The target was a BFN domain-containing protein from Katanobacteria.

Target sequence: MLTEVIIKAIAPIPSTDANLYSLYLITQNRHLALPIEISANAAKSLMLAVQKEQTPRPHVHDTMRRMAAMLNGKIKCAIINFYAEGIFYSLLRVERNSEVYDLDSKLTDALGVAVRCGAPIYIESNILEEHGIILGDI

Starting binder sequence: SSERFERVLRSLSPATRRNILVFLRMYRNYLRRLSGEDPDGDFTIDEESSDDDDDDDDRPRMYIIRDRDGNILYFYD

Backbone model:
Amino acid sequence: MLTEVIIKAIAPIPSTDANLYSLYLITQNRHLALPIEISANAAKSLMLAVQKEQTPRPHVHDTMRRMAAMLNGKIKCAIINFYAEGIFYSLLRVERNSEVYDLDSKLTDALGVAVRCGAPIYIESNILEEHGIILGDI
Amino acid sequence: SSERFERVLRSLSPATRRNILVFLRMYRNYLRRLSGEDPDGDFTIDEESSDDDDDDDDRPRMYIIRDRDGNILYFYD
Repeated sequence: MLTEVIIKAIAPIPSTDANLYSLYLITQNRHLALPIEISANAAKSLMLAVQKEQTPRPHVHDTMRRMAAMLNGKIKCAIINFYAEGIFYSLLRVERNSEVYDLDSKLTDALGVAVRCGAPIYIESNILEEHGIILGDI
Repeated sequence: SSERFERVLRSLSPATRRNILVFLRMYRNYLRRLSGEDPDGDFTIDEESSDDDDDDDDRPRMYIIRDRDGNILYFYD
């Protein structure tokens, strides 16, 4: 079962590893948060995407989006479909000619393309059940 | 927490205020679990809006939340 999540926060991890950030995905109903460790470069790329910030040179994820469009493909969503040994695996779902193709993608590439396309992000509910943090109420 | 943080929170919609406070509670607990250290006391918070008052802005509002050590959390709501 797939659950929709939204990028809600990005912050550096104040550990001895200066190159890591946490990405926080929150379920649409705001019940669960999922922290995911990402690189500084991935964090910067996702911040640009979420903020819809223009850059002097195109980002590689913009090029991926444009290539799909040139070939008459539509980016439908990103899916976080599997977790093993600290790694979140992802699919980028593309539709072309009424057929659906799931492309194995690195997490931050799938998210970066999906956000730039305005496409939703989904995650397998079992990953949220095992690794999500309950937000609770105030 | 600081008077500026409380002032910014009061200026936000009740829903946004709640979302930030719920998130910060989770964030403190998560960092404590990772390192054994609590981010010290108070946060400061600023809203980053566009340079103009654009009521057609389809970008999420971004909040810059700083801890006492100067670490910056970017929160989108």

All structures and all effects of mutation were inferred from computed predictions, and none was measured.

## Step 1: R18K+F23L

In the binder's second helix, R18 formed a salt bridge with target D137, and F23 lay against target A9, Y24 and I26. Introduced together, the mutations gave a predicted affinity far below that of the starting design, which remained the reference. K18 only grazed target L135 and G136, while L23 traded target A9 for K8. Lysine's shorter reach or the missing aromatic ring could have been responsible.

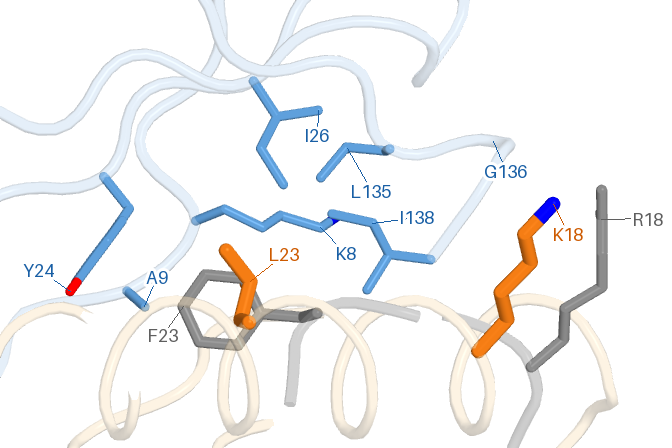
F23L and R18K near target K8, A9, Y24, I26 and L135, with old side chains gray, new ones orange and target residues blue. The close-ups each come from a single predicted structure, whose polar contacts are dashed; only those that persist from model to model count as bonds in the text.

## Step 2: L21M+Y76W

Binder L21, in the second helix, touched target I138. Y76, in the third strand, paired its backbone with target K8 and contacted I10, V50 and Q51. Swapped into the reference, the mutations left predicted binding about the same and were not kept. M21 still met target I138, and W76 spread onto target I7, A9 and M47. Losses elsewhere, including the salt bridge from binder D58 to target K52, may have offset the broader ring.

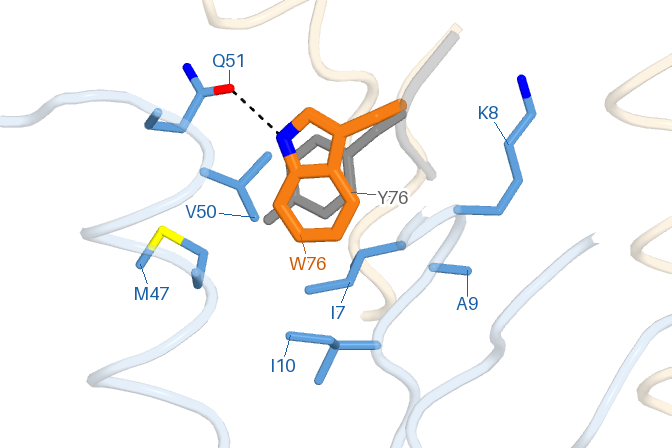
Y76W among target I7 to I10, M47, V50 and Q51.

## Step 3: M62L

M62, in the binder's second strand, rested on target Q51. With leucine there, the target was predicted to be held more tightly, and this design became the reference. L62 scarcely reached Q51, while packing against target I10 passed from binder Y76 to Y74. The neighboring strand may have settled better, but the contacts offered no clear explanation.

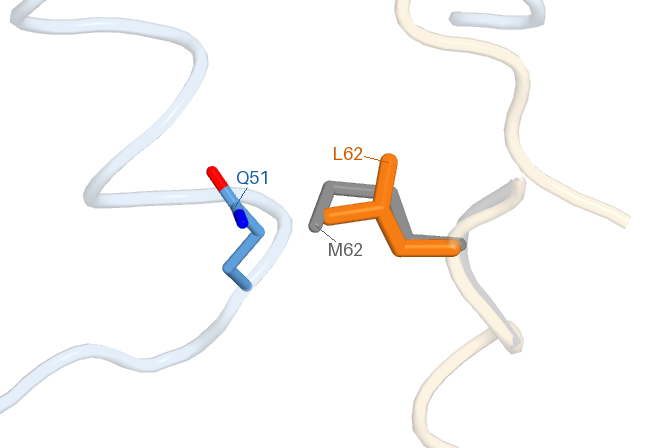
M62L beside target Q51.

## Step 4: D58S+L73F

Binder loop residue D58 formed a salt bridge with target K52, and L73 in the third strand touched target A11. The pair severely compromised modelled affinity and was dropped. S58 had no stable partner, while F73 covered target A9 and A11. Since the same bridge had vanished without net cost in step 2, the bulkier ring at 73 seemed the likelier cause.

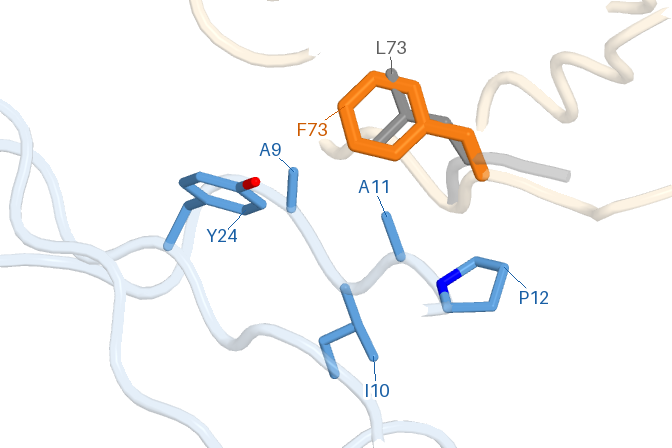
L73F near target A9 to P12 and Y24.

## Step 5: R25L+Y74I

R25, in the binder's second helix, hydrogen-bonded to the backbone of target L135 and D137. Y74, in the third strand, paired with target I10 and leaned on I10 and M47. The change greatly impaired predicted binding, and the reference stood. No reliable bound arrangement emerged. Leucine cannot make arginine's side-chain hydrogen bonds, and isoleucine lacks tyrosine's broad face, so either loss may have mattered.

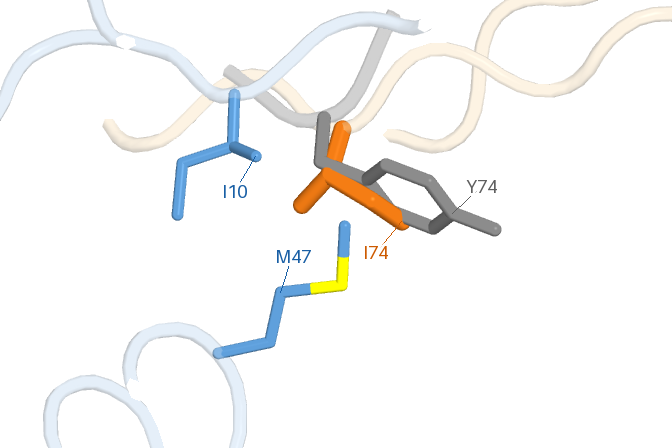
Y74I with target I10 and M47.

## Step 6: R25W+E37D

Binder R25, the partner of the target backbone at L135 and D137, was replaced along with binder E37, a loop residue with no lasting contact. The variant was expected to hold the target more weakly and was discarded. W25 lay on target I133, and D37 remained unengaged. The new nonpolar contact probably failed to repay the lost hydrogen bonds.

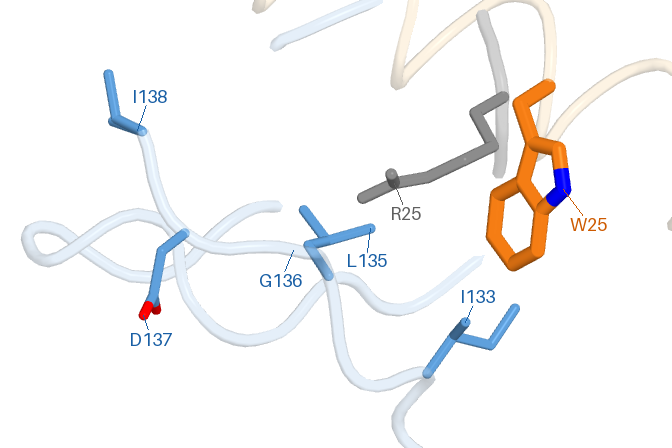
R25W near target I133 and L135 to I138.

## Step 7: L73V+Y76W

In the binder's third strand, L73 touched target A11, and Y76 contacted target K8, V50 and Q51. Together the mutations improved predicted affinity and joined M62L in the reference. V73 stayed on A11, while W76 preserved the backbone pairing and added target A9, I10 and M47.

The binder also shifted. Its F5, V8 and T16 reached target I133, H131 and E37, respectively, and its R18 left target D137. Because Y76W had brought no gain in step 2, the benefit may have depended on the smaller residue at 73 or on the combination with L62.

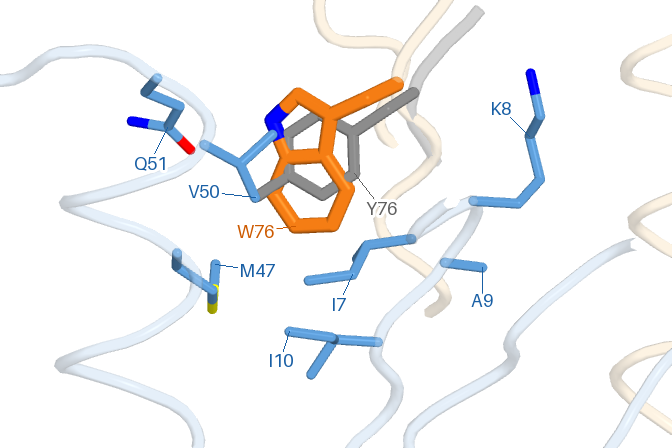
Y76W against target I7 to I10, M47, V50 and Q51.

## Step 8: A15G

A15, early in the binder's second helix, only brushed target I13 and T16. Glycine made little difference to computed binding and was not retained. G15 had no persistent contact, suggesting that the methyl group had contributed little.

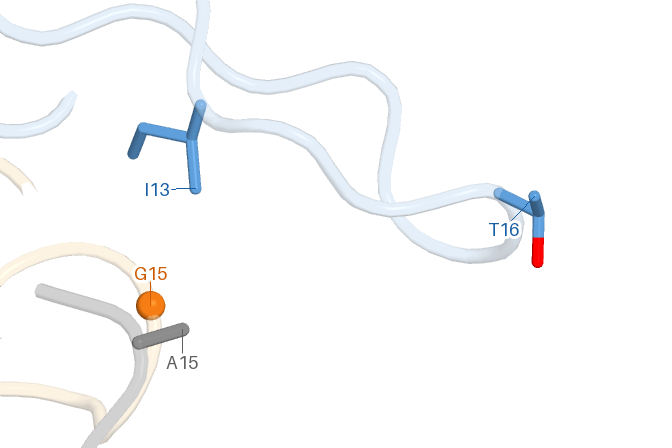
A15G near target I13 and T16.

## Step 9: T16A+N19T

In the same helix, T16 hydrogen-bonded to target E37, while N19 bonded to target P12, S22 and Y24 and touched I13. With both replaced, the predicted hold weakened, and the reference was kept. A16 lost its partner, and T19 bonded to target R30. The binder moved, releasing its F5 and V8 contacts, so the pair apparently disfavored the arrangement reached in step 7.

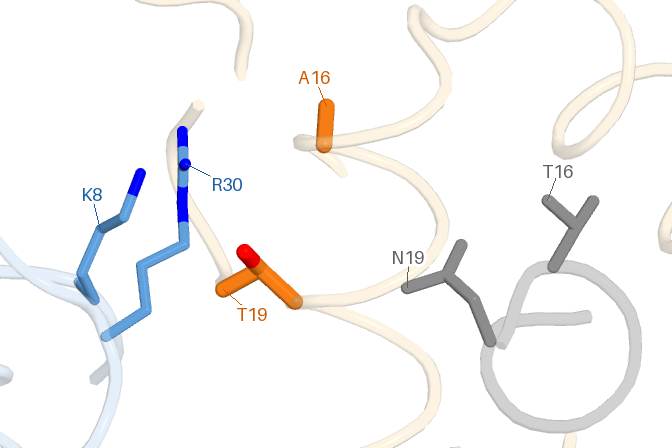
N19T and T16A with target K8 and R30, the old binder superimposed on the new pose.

## Step 10: F23I+Y27H

Both aromatic residues projected from the binder's second helix, F23 onto target A9 and Y24, and Y27 onto target I26 and L135. Their replacement lowered predicted affinity and was not carried forward. I23 touched target A9, Y24 and I26, while H27 moved to target A11 and hydrogen-bonded to S22 and Y24. The binder shifted and lost its F5, V8 and T16 contacts, which the new bonds seemingly could not replace.

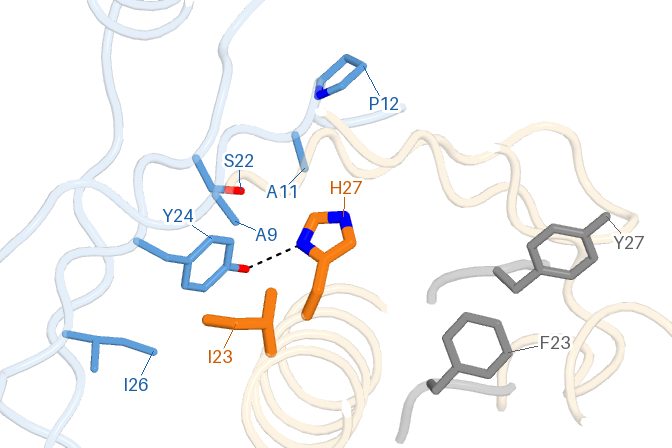
F23I and Y27H near target A9, A11, S22, Y24 and I26, the old binder superimposed on the new pose.

## Step 11: N19E+Y27F

Binder N19 bonded to target P12, S22 and Y24, and binder Y27 covered target I26 and L135. Placed in the reference, the pair impaired modelled binding and was set aside. E19 formed salt bridges with target K8 and R30, and F27 moved to target A11 and Y24. Several starting contacts returned as those of binder F5, V8 and T16 disappeared. The new charge may have drawn the helix back toward its earlier position.

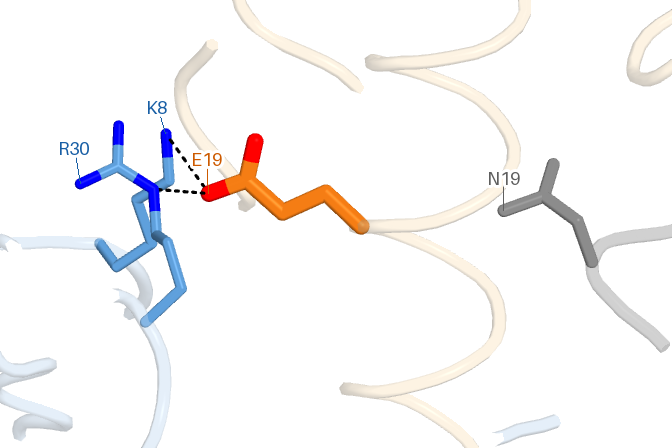
N19E with target K8 and R30, the old binder superimposed on the new pose.

## Step 12: N19A+R59L

Binder N19, with its bonds to target P12, S22 and Y24, changed alongside loop residue R59, which bonded to the backbone of target Q51. The target was predicted to be held about equally tightly, and the reference stayed. A19 touched target I13, and L59 lay on target K52. The asparagine's hydrogen bonds thus appeared dispensable as long as the helix remained in place.

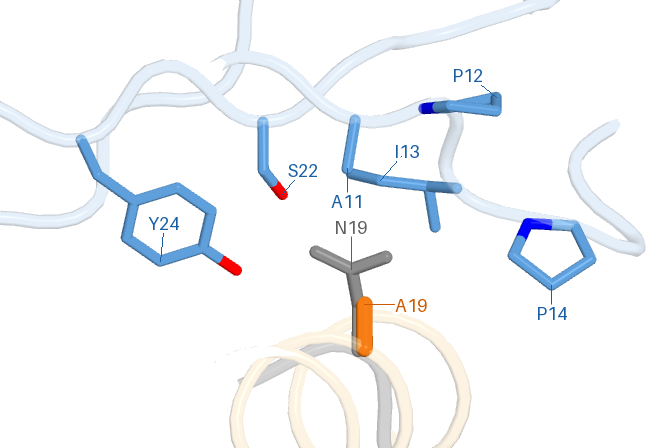
N19A near target A11 to P14, S22 and Y24.

## Step 13: L24I

L24, in the binder's second helix, contacted target I133. Its isomer roughly conserved predicted affinity and was not adopted. I24 met target I138 instead, and binder R28 gained a hydrogen bond to that residue's backbone, in what looked like an even exchange.

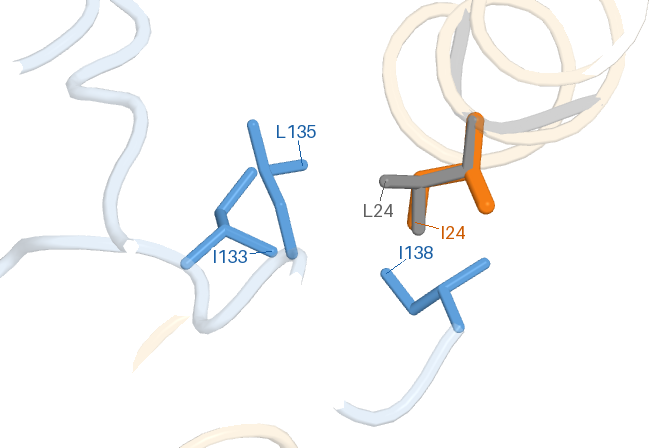
L24I near target I133, L135 and I138.

## Step 14: F23D+D58Y

Binder F23 sat on target A9 and Y24, and loop residue D58 bonded through its backbone to target K52. The mutations sharply impaired predicted binding and were rejected. The binder could not be placed with confidence. A carboxylate facing a largely nonpolar patch was the likely difficulty, since it would shed water with little compensation.

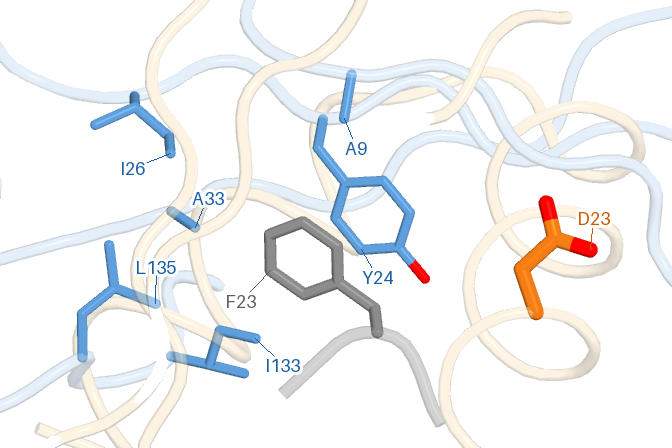
F23D near target A9, Y24, I26, A33, I133 and L135, the variant superimposed on the earlier design's pose.

## Step 15: W76I

W76, in the binder's third strand, spanned target A9, I10, M47, V50 and Q51. With isoleucine, the expected hold was far weaker, so tryptophan stayed. I76 retained the backbone pairing with target K8 but packed only against K8 and V50, and the binder took a different pose. This single mutation suggested that strand pairing needed the support of a large side chain reaching the target's helix.

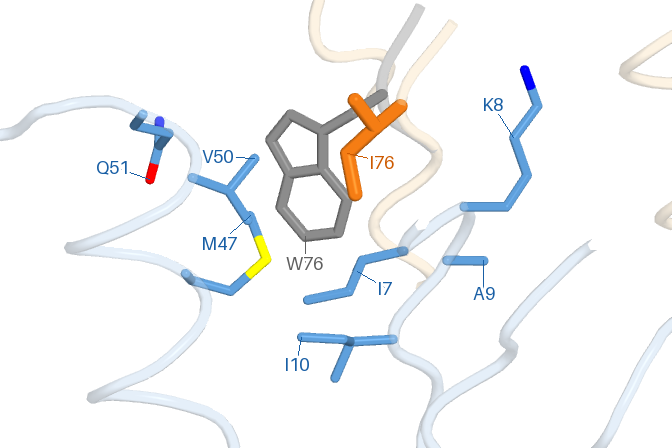
W76I among target I7 to I10, M47, V50 and Q51.

## Step 16: F23Y+L31Y

In the binder's second helix, F23 touched target A9 and Y24, while L31 lay just within reach of target R30 and I138. The two tyrosines greatly reduced computed affinity and were not kept. No dependable pose was available to explain this. A hydroxyl in the nonpolar patch at 23, or extra bulk at 31, may have interfered.

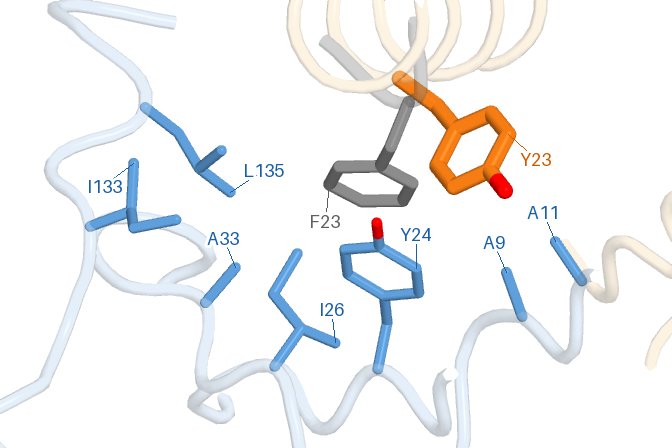
F23Y near target A9, A11, Y24, I26, A33, I133 and L135.

## Step 17: A15W+D58Y

Binder helix residue A15 skimmed target I13 and T16, and the backbone of binder D58 bonded to target K52. The change left predicted binding essentially unaltered, and the reference stood. W15 rested on target P14 and S15, while Y58 hardly met K52. Small losses elsewhere may have cancelled the added packing. The tolerance of D58Y here pointed to F23D as the main liability in step 14.

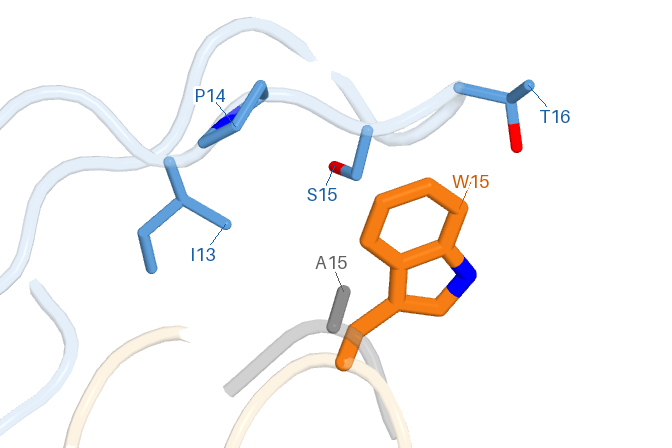
A15W beside target I13 to T16.

## Step 18: I20L+I72T

I20, in the binder's second helix, contacted target Y24 and P35, and I72, in its third strand, touched target P12. With both mutations, the target was predicted to be held more tightly, and the variant became the reference. L20 packed against target I133 and bonded through its backbone to target Y24, while T72 only grazed target A11 and P12. Binder R4 gained a hydrogen bond to the backbone of target G132. Leucine, which suits helices better than isoleucine, may have improved the seating, although neither mutation was tested alone.

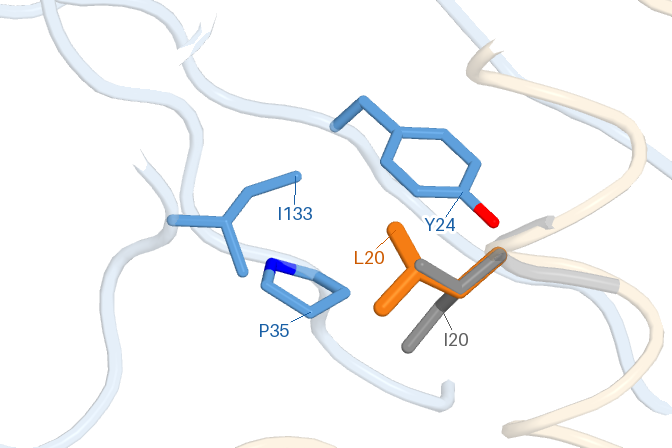
I20L near target Y24, P35 and I133.

## What the predictions favored

The best design carried I20L+M62L+I72T+L73V+Y76W and was predicted to bind far better than the start, with a confidently modelled interface.

Final binder sequence: SSERFERVLRSLSPATRRNLLVFLRMYRNYLRRLSGEDPDGDFTIDEESSDDDDDDDDRPRLYIIRDRDGNTVYFWD

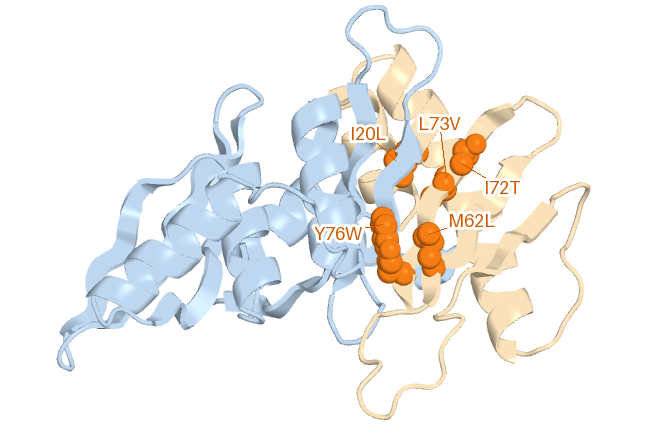
The final complex, with the target pale blue, the binder pale orange and side chains that differ from the start as orange spheres.

The predictions favored a binder strand paired through Y74 and W76 with target I10 and K8. The clearest preference was for a large aromatic residue at 76, reaching target M47 and V50. Compact valine at 73 accompanied a gain, whereas phenylalanine accompanied a loss, and leucine outperformed methionine at 62.

In the second helix, they favored hydrophobic L20, F23, L24 and Y27 across target A9, Y24, I26, I133 and L135. Every replacement of F23 fared worse, though always with a second mutation. The first helix added nonpolar F5 and V8 on target I133, with R4 and R7 bonding around target E129 and E130. Binder positions 15 and 59 tolerated change.

The changes to avoid were shrinking 76, putting polar or smaller groups at 23, and altering the second helix so that the first lost its contacts. In the earlier pose, both variants lacking R25 also fared worse. New salt bridges or hydrogen bonds brought no predicted benefit when the binder slid back toward its starting position.